Fitting a nanobody to a MurR/RpiR family regulator

How do you grip a surface where oily side chains lie beside charged ones? The target, a DNA-binding transcriptional regulator of the MurR/RpiR family, offers a mostly helical site where phenylalanine, leucine and isoleucine sit among glutamate and arginines. A binder has to cover the first group without stranding the second away from water. Every structure and outcome here is computed, and none is measured.

Target sequence: MLPFSSPQTSPSIRDLKQLIAERRIDFPALPEKAMRLLLSQPEIIAFGTLQSVARSCGVSGTTIMRLASRSGYSSFKEMKGAFRQYLISVARMNQ

Starting nanobody: QVQLQESGGGLVQAGGSLRLSCAASGNTFGLLYMGWYRQAPGKEREFVAAIAINGKASYADSVKGRFTISRDNAKNTVYLQMNSLKPEDTAVYYCASLETEYWGQGTQVTVSS

Modelled complex:
Amino acid sequence: MLPFSSPQTSPSIRDLKQLIAERRIDFPALPEKAMRLLLSQPEIIAFGTLQSVARSCGVSGTTIMRLASRSGYSSFKEMKGAFRQYLISVARMNQ
Amino acid sequence: QVQLQESGGGLVQAGGSLRLSCAASGNTFGLLYMGWYRQAPGKEREFVAAIAINGKASYADSVKGRFTISRDNAKNTVYLQMNSLKPEDTAVYYCASLETEYWGQGTQVTVSS
């Protein structure tokens, strides 16, 4: 049984942006390219699939899965969910 | 549950225009982010455009300058104005809501050369 009752094992996109800005996480060149695009236009992954995101970012599906793993997500689905929640939270704040 | 109904697709010559609509019905409270994606035969779905409840829009690079997304919050309807259509825009276009996994049946857009 895990001692944490926390969804914080899945980092939020806001937390991830902070870690990147503080240089506490970095990426190899291809995952970095993909992450830059996704942070600039989160709708790509929020409305996408693994393969459509890979195509939009100009990388392989394997690279997108490496990006997810290196960002602290256990799956593409978890990373996509984090981006969806980020967009929802931004929309709620600007309402 | 929310139901989404796409309409406005059809056959059009290259350079032409179409306007797609996505009417949301049912429990539409909280539809903060809506968008369009498309899928051509044999290809993966791809993001086209999205719009937040405050009107802020985002576009895929392939459609910027040619497509305009808008929404009428009173009617719970989202529109996609597609101008300067190209054969590469041929696809089934789907409307989606971001905060819940709602999806419509799609509307076919065919652009002939």

Numbering runs sequentially along each chain, with no antibody scheme. Mutations are always in the binder, and each variant is compared with the parent, the best design so far.

What do G35→Y in CDR1 and N54→W in CDR2 do together? G35 only grazes target F47, and N54 grazes target N94.

Result: The pair is strongly disfavored by the calculation, with no reliable pose. Two bulky rings may be more than the interface can hold, but either could be responsible.

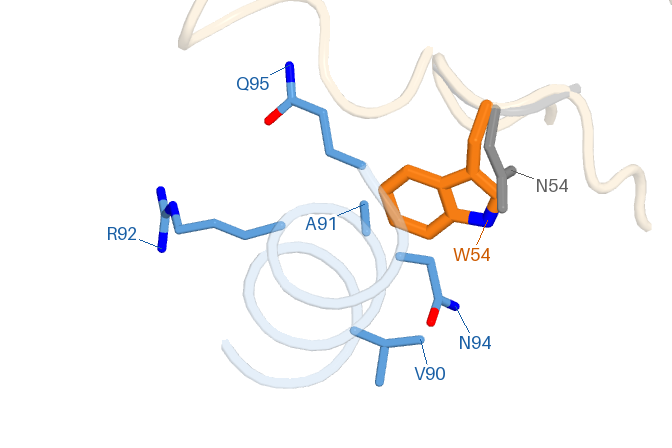
N54→W laid onto the parent's pose near target A91, N94 and Q95, with the old side chain gray, the new one orange and target residues blue. Here and below, any dashes link polar atoms that lie close in one sampled model; the text follows the consensus of the predictions, so the two can differ.

How does I53→M fare in CDR2, where the isoleucine rests against target Q95?

Result: It is disfavored. Methionine hardly reaches Q95, perhaps because a flexible chain settles there less readily than a branched one.

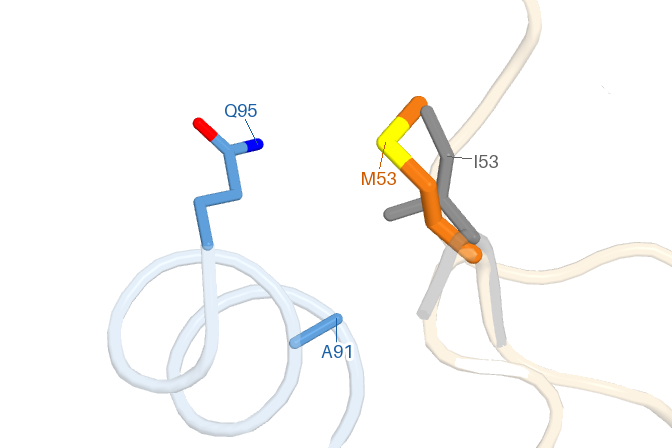
I53→M beside target A91 and Q95.

What about Y33→D in CDR1? The tyrosine hydrogen-bonds to target E43 and packs against E43, L87 and A91.

Result: The calculation strongly disfavors it and finds no dependable pose. Aspartate removes the ring and brings negative charge near E43, both plausible costs.

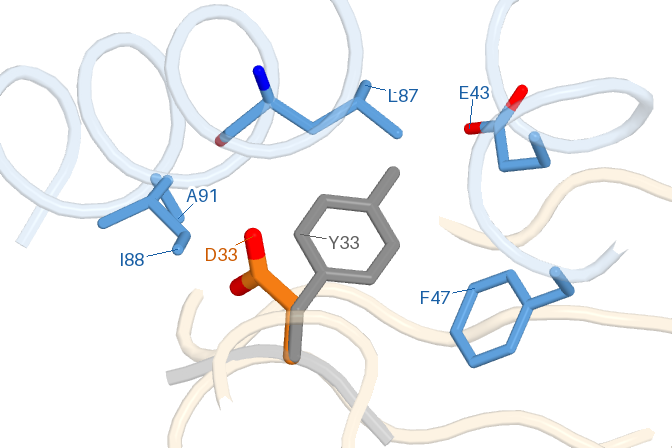
Y33→D laid onto the parent's pose near target E43, F47, L87 and A91.

What happens with N54→R alone, at the CDR2 position that brushes target N94?

Result: This variant is disfavored. Arginine packs against target N94 and Q95 and hydrogen-bonds to their backbone, so the added contacts do not explain the outcome.

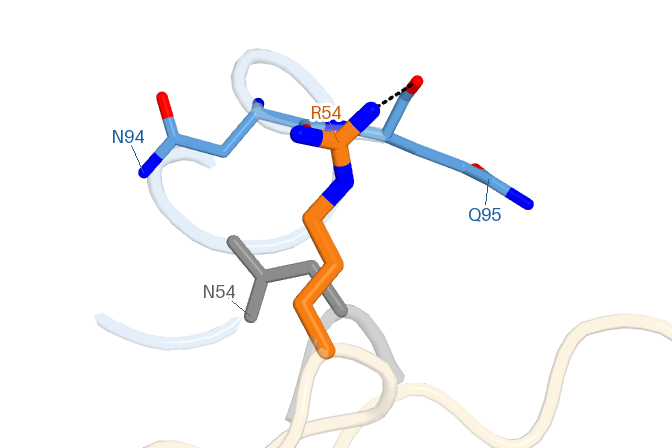
N54→R beside target N94 and Q95.

How does L32→A fare in CDR1, where the leucine leans on target R92?

Result: It is favored by the calculation and becomes the parent. Alanine touches target I88 as well as R92, and binder E99 gains a salt bridge to R92, although binder F47 loses target I44 and binder A50 loses target E43. The smaller side chain may leave room for the charges to pair.

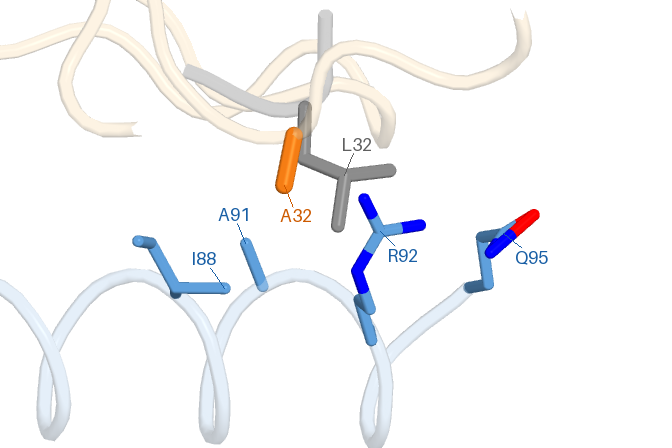
L32→A among target I88, A91 and R92.

What does E99→D do in CDR3? The glutamate packs against target I88 and forms that salt bridge with R92.

Result: The calculation is essentially indifferent, and E99 stays. Aspartate keeps the bridge without touching I88, suggesting that charge matters more here than length.

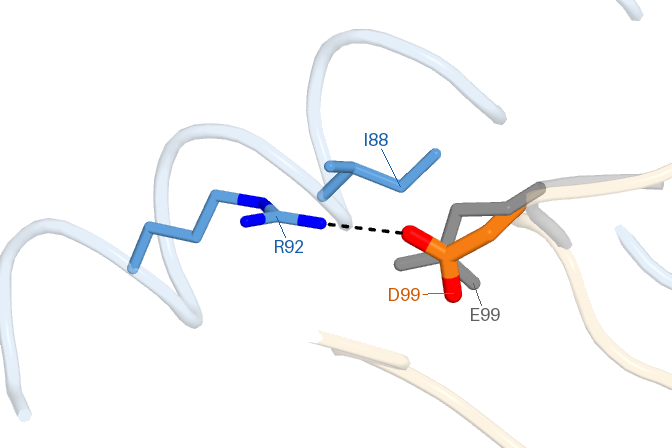
E99→D beside target I88 and R92.

What about L98→F in CDR3? The leucine nestles among target A46, F47, R84, L87 and I88, with a backbone hydrogen bond to R84.

Result: Phenylalanine is disfavored. It retains F47, R84 and I88 but loses A46, L87 and the hydrogen bond, while contacts shift elsewhere. A flat ring probably fits this hollow less well.

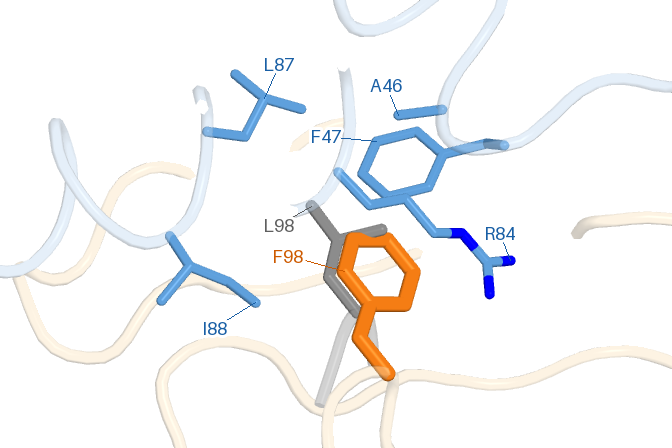
L98→F among target A46, F47, R84, L87 and I88.

How do A50→K and S58→H fare together in CDR2? A50 touches target F47, while S58 lies against target E43 and hydrogen-bonds to it and Q41.

Result: They are heavily disfavored, leaving no trustworthy pose. Lysine may crowd F47 or histidine may disturb the hydrogen bonds; this variant cannot separate the two.

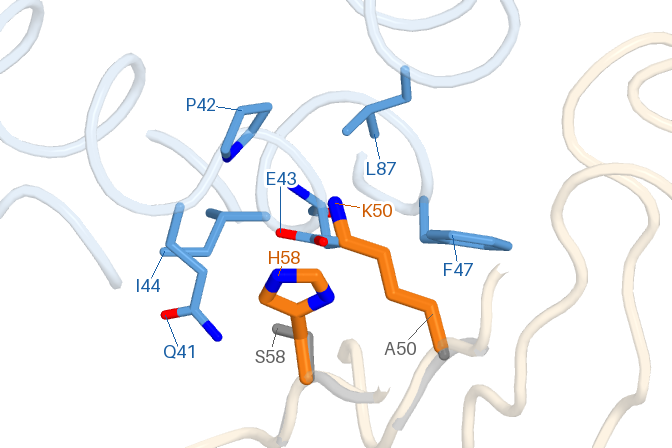
S58→H and A50→K laid onto the parent's pose near target Q41, E43 and F47.

What does S58→N do on its own to the serine's bonds with target Q41 and E43?

Result: The calculation disfavors it. Asparagine keeps the packing and hydrogen bond with E43 but loses Q41, a possible cost when nothing replaces that bond.

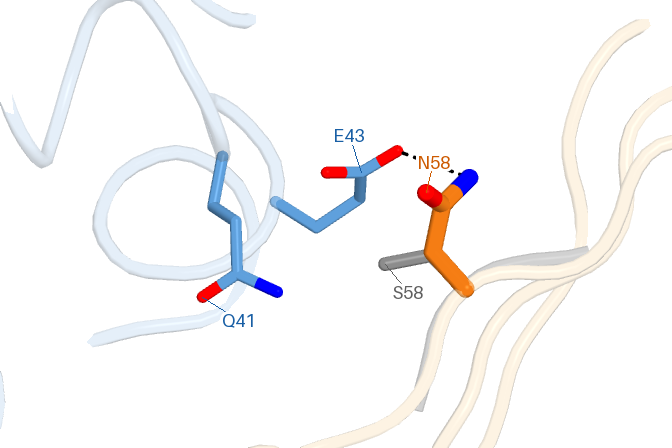
S58→N beside target Q41 and E43.

What follows from E99→V, replacing the CDR3 glutamate that meets target I88 and R92?

Result: Valine is strongly disfavored, and no convincing pose emerges. It cannot form a salt bridge, and since aspartate is tolerated, the missing charge is the likely cause.

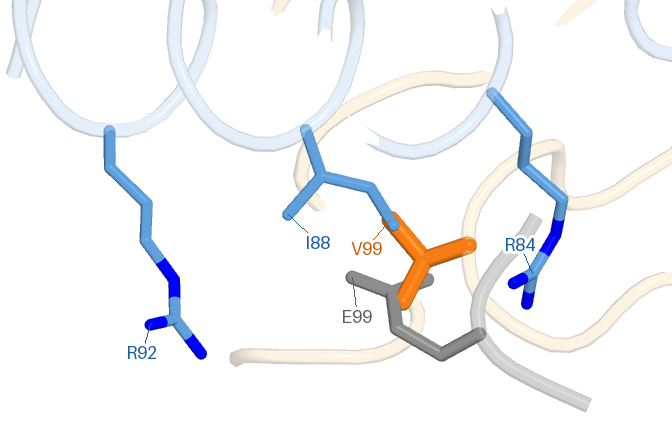
E99→V near target R84, I88 and R92.

How about I53→P with Y59→W in CDR2? I53 contacts target Q95, and the backbone of Y59 hydrogen-bonds to target Q41.

Result: The combination is sharply disfavored. Proline touches target A91 instead, and W59 keeps the backbone bond, but binder S58 loses its bond to Q41 and binder E99 its bridge to R92. Either mutation might shift how the nanobody sits.

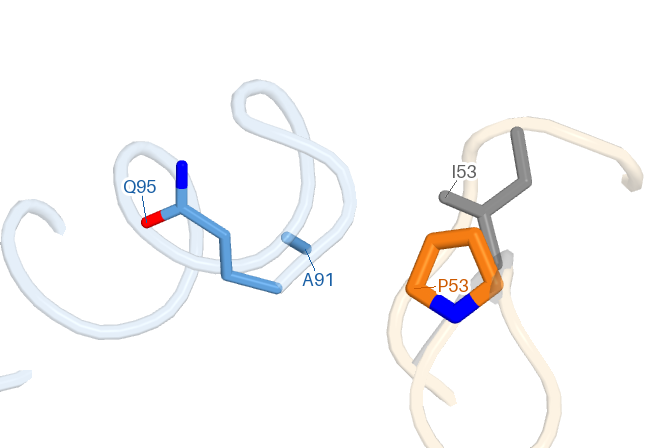
I53→P beside target A91 and Q95.

What do A50→V and L98→V do together? A50 in CDR2 touches target F47, and L98 in CDR3 fills the hollow between F47 and the helix carrying R84, L87 and I88.

Result: The calculation disfavors them by a wide margin. V50 adds contact with target E43, but V98 packs only against F47 and I88, and binder Y33 loses E43. An underfilled hollow is one possible cause.

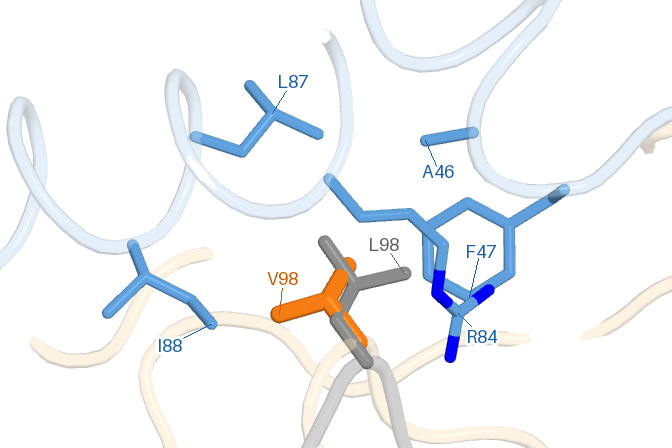
L98→V among target A46, F47, R84, L87 and I88.

How does I53→L fare with E99→G? The isoleucine meets target Q95, and the glutamate meets target I88 and R92.

Result: This pair is strongly disfavored and lacks a reliable pose. Losing the acid fits what valine shows at 99, though leucine may contribute.

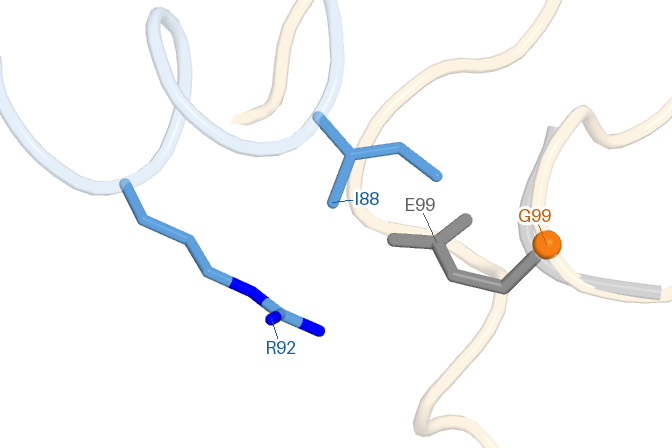
E99→G near target I88 and R92.

What about Y33→W with S58→I? In this parent, Y33 covers target E43, F47, L87 and A91 and hydrogen-bonds to E43, while S58 bonds to target Q41 and E43.

Result: The pair is favored, and both mutations carry forward. Tryptophan packs against F47 and L87 and hydrogen-bonds to the L87 backbone, while isoleucine lies against E43 and F47. Binder K56 gains a salt bridge to E43, and binder I53 reaches A91. Better cover of the oily patch may outweigh the lost hydrogen bonds, but neither mutation can be credited alone.

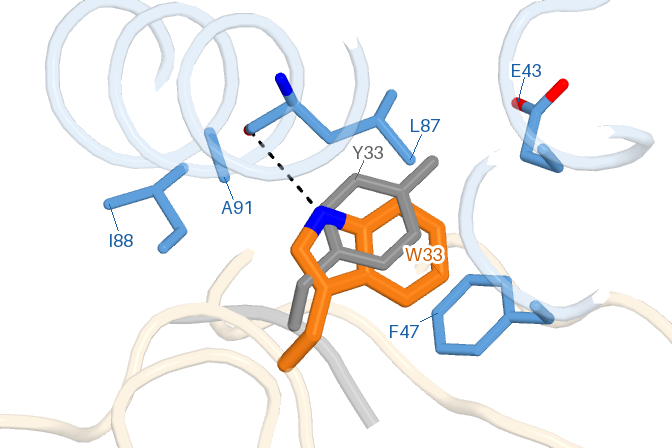
Y33→W among target E43, F47, L87 and A91.

What does L98→V do by itself? The leucine now contacts target F47, R84, L87 and I88, with its backbone bond to R84.

Result: It is strongly disfavored by the calculation. Valine keeps the backbone bond and the other partners but loses L87. With phenylalanine also missing L87, leucine's particular reach and shape seem to matter.

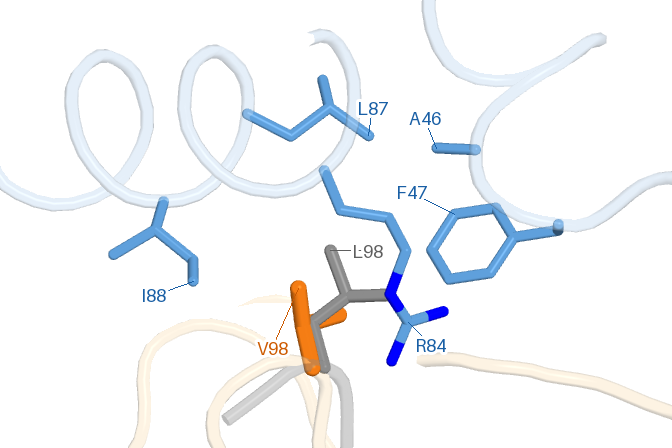
L98→V among target F47, R84, L87 and I88.

How do A50→S and A52→N fare in CDR2? A50 rests on target F47, and A52 just brushes target A91.

Result: The calculation favors the pair, which becomes the parent. Serine keeps F47, asparagine packs against A91, and binder N54 gains contact with target Q95 and a hydrogen bond to the A91 backbone. Binder K56 loses its salt bridge and I58 loses target F47. The loop may sit better against the helix end, through either mutation or both.

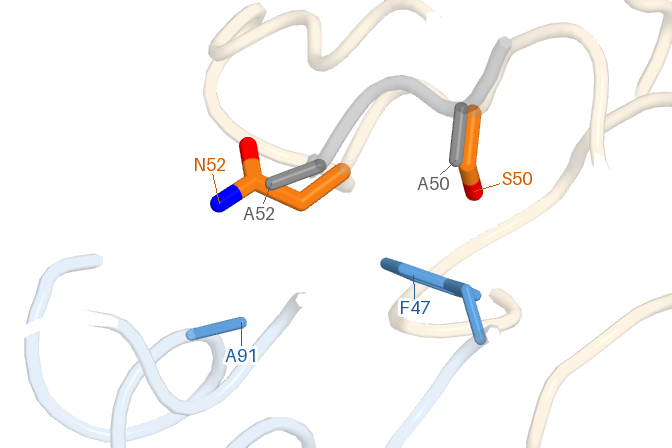
A50→S and A52→N beside target F47 and A91.

What happens with W33→Y and N54→R together? W33 packs against target F47 and L87 and bonds to the L87 backbone; N54 touches target N94 and Q95 and bonds to the A91 backbone.

Result: They are heavily disfavored. Tyrosine keeps the packing without the hydrogen bond, and arginine keeps the hydrogen bond without the packing. Binder N52 loses A91 and I53 loses Q95, although the K56 salt bridge returns. Both mutations may contribute.

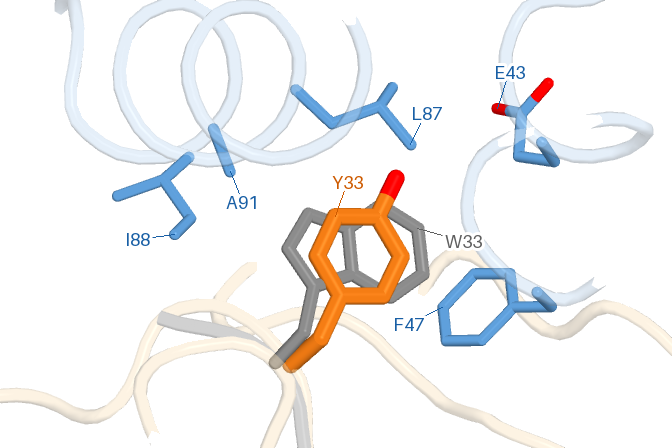
W33→Y among target E43, F47, L87 and A91.

What about N54→D with I58→D in CDR2? N54 bonds to the target A91 backbone beside N94 and Q95, and I58 lies against target E43.

Result: The pair is strongly disfavored, with no credible pose. Aspartate at 54 lacks asparagine's side-chain hydrogen-bond donor, and at 58 it may repel E43; either could be the cause.

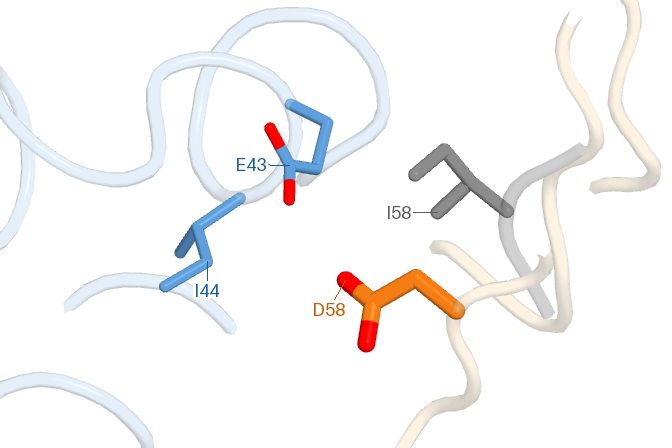
I58→D near target E43 and I44.

The best design overall carries L32→A, Y33→W, A50→S, A52→N and S58→I. It is strongly favored over the start, and its interface is predicted with confidence.

Final sequence: QVQLQESGGGLVQAGGSLRLSCAASGNTFGLAWMGWYRQAPGKEREFVASININGKAIYADSVKGRFTISRDNAKNTVYLQMNSLKPEDTAVYYCASLETEYWGQGTQVTVSS

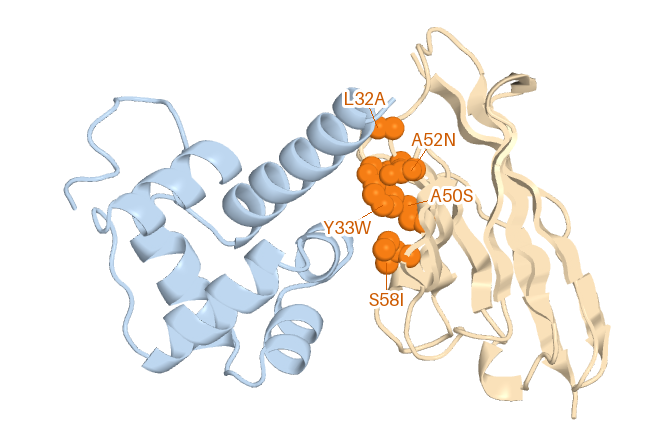
The whole final complex, with the target pale blue, the binder pale orange and side chains that differ from the start as orange spheres.

So what does this target want? The predictions favor close cover of its hydrophobic patch at F47, L87 and I88. Binder L98 contacts all three, and leucine is preferred there to valine or phenylalanine. Binder W33 adds a broad ring and a hydrogen bond to the target backbone, in partnership with I58 against target E43, while the binder's framework F47 meets the target's F47.

Around that core, the predictions favor an acid at binder 99 to pair with target R92, and a small alanine at 32. In CDR2 they favor the S50 and N52 pair, isoleucine at 53 and asparagine at 54, with the latter three lining target A91, N94 and Q95.

The calculation argues against removing the charge at 99, reshaping L98, or placing aspartate at 33, methionine at 53, arginine at 54 or asparagine at 58. Large residues at 35 and 50 and an acid at 58 are also suspect, though each appears only alongside another mutation.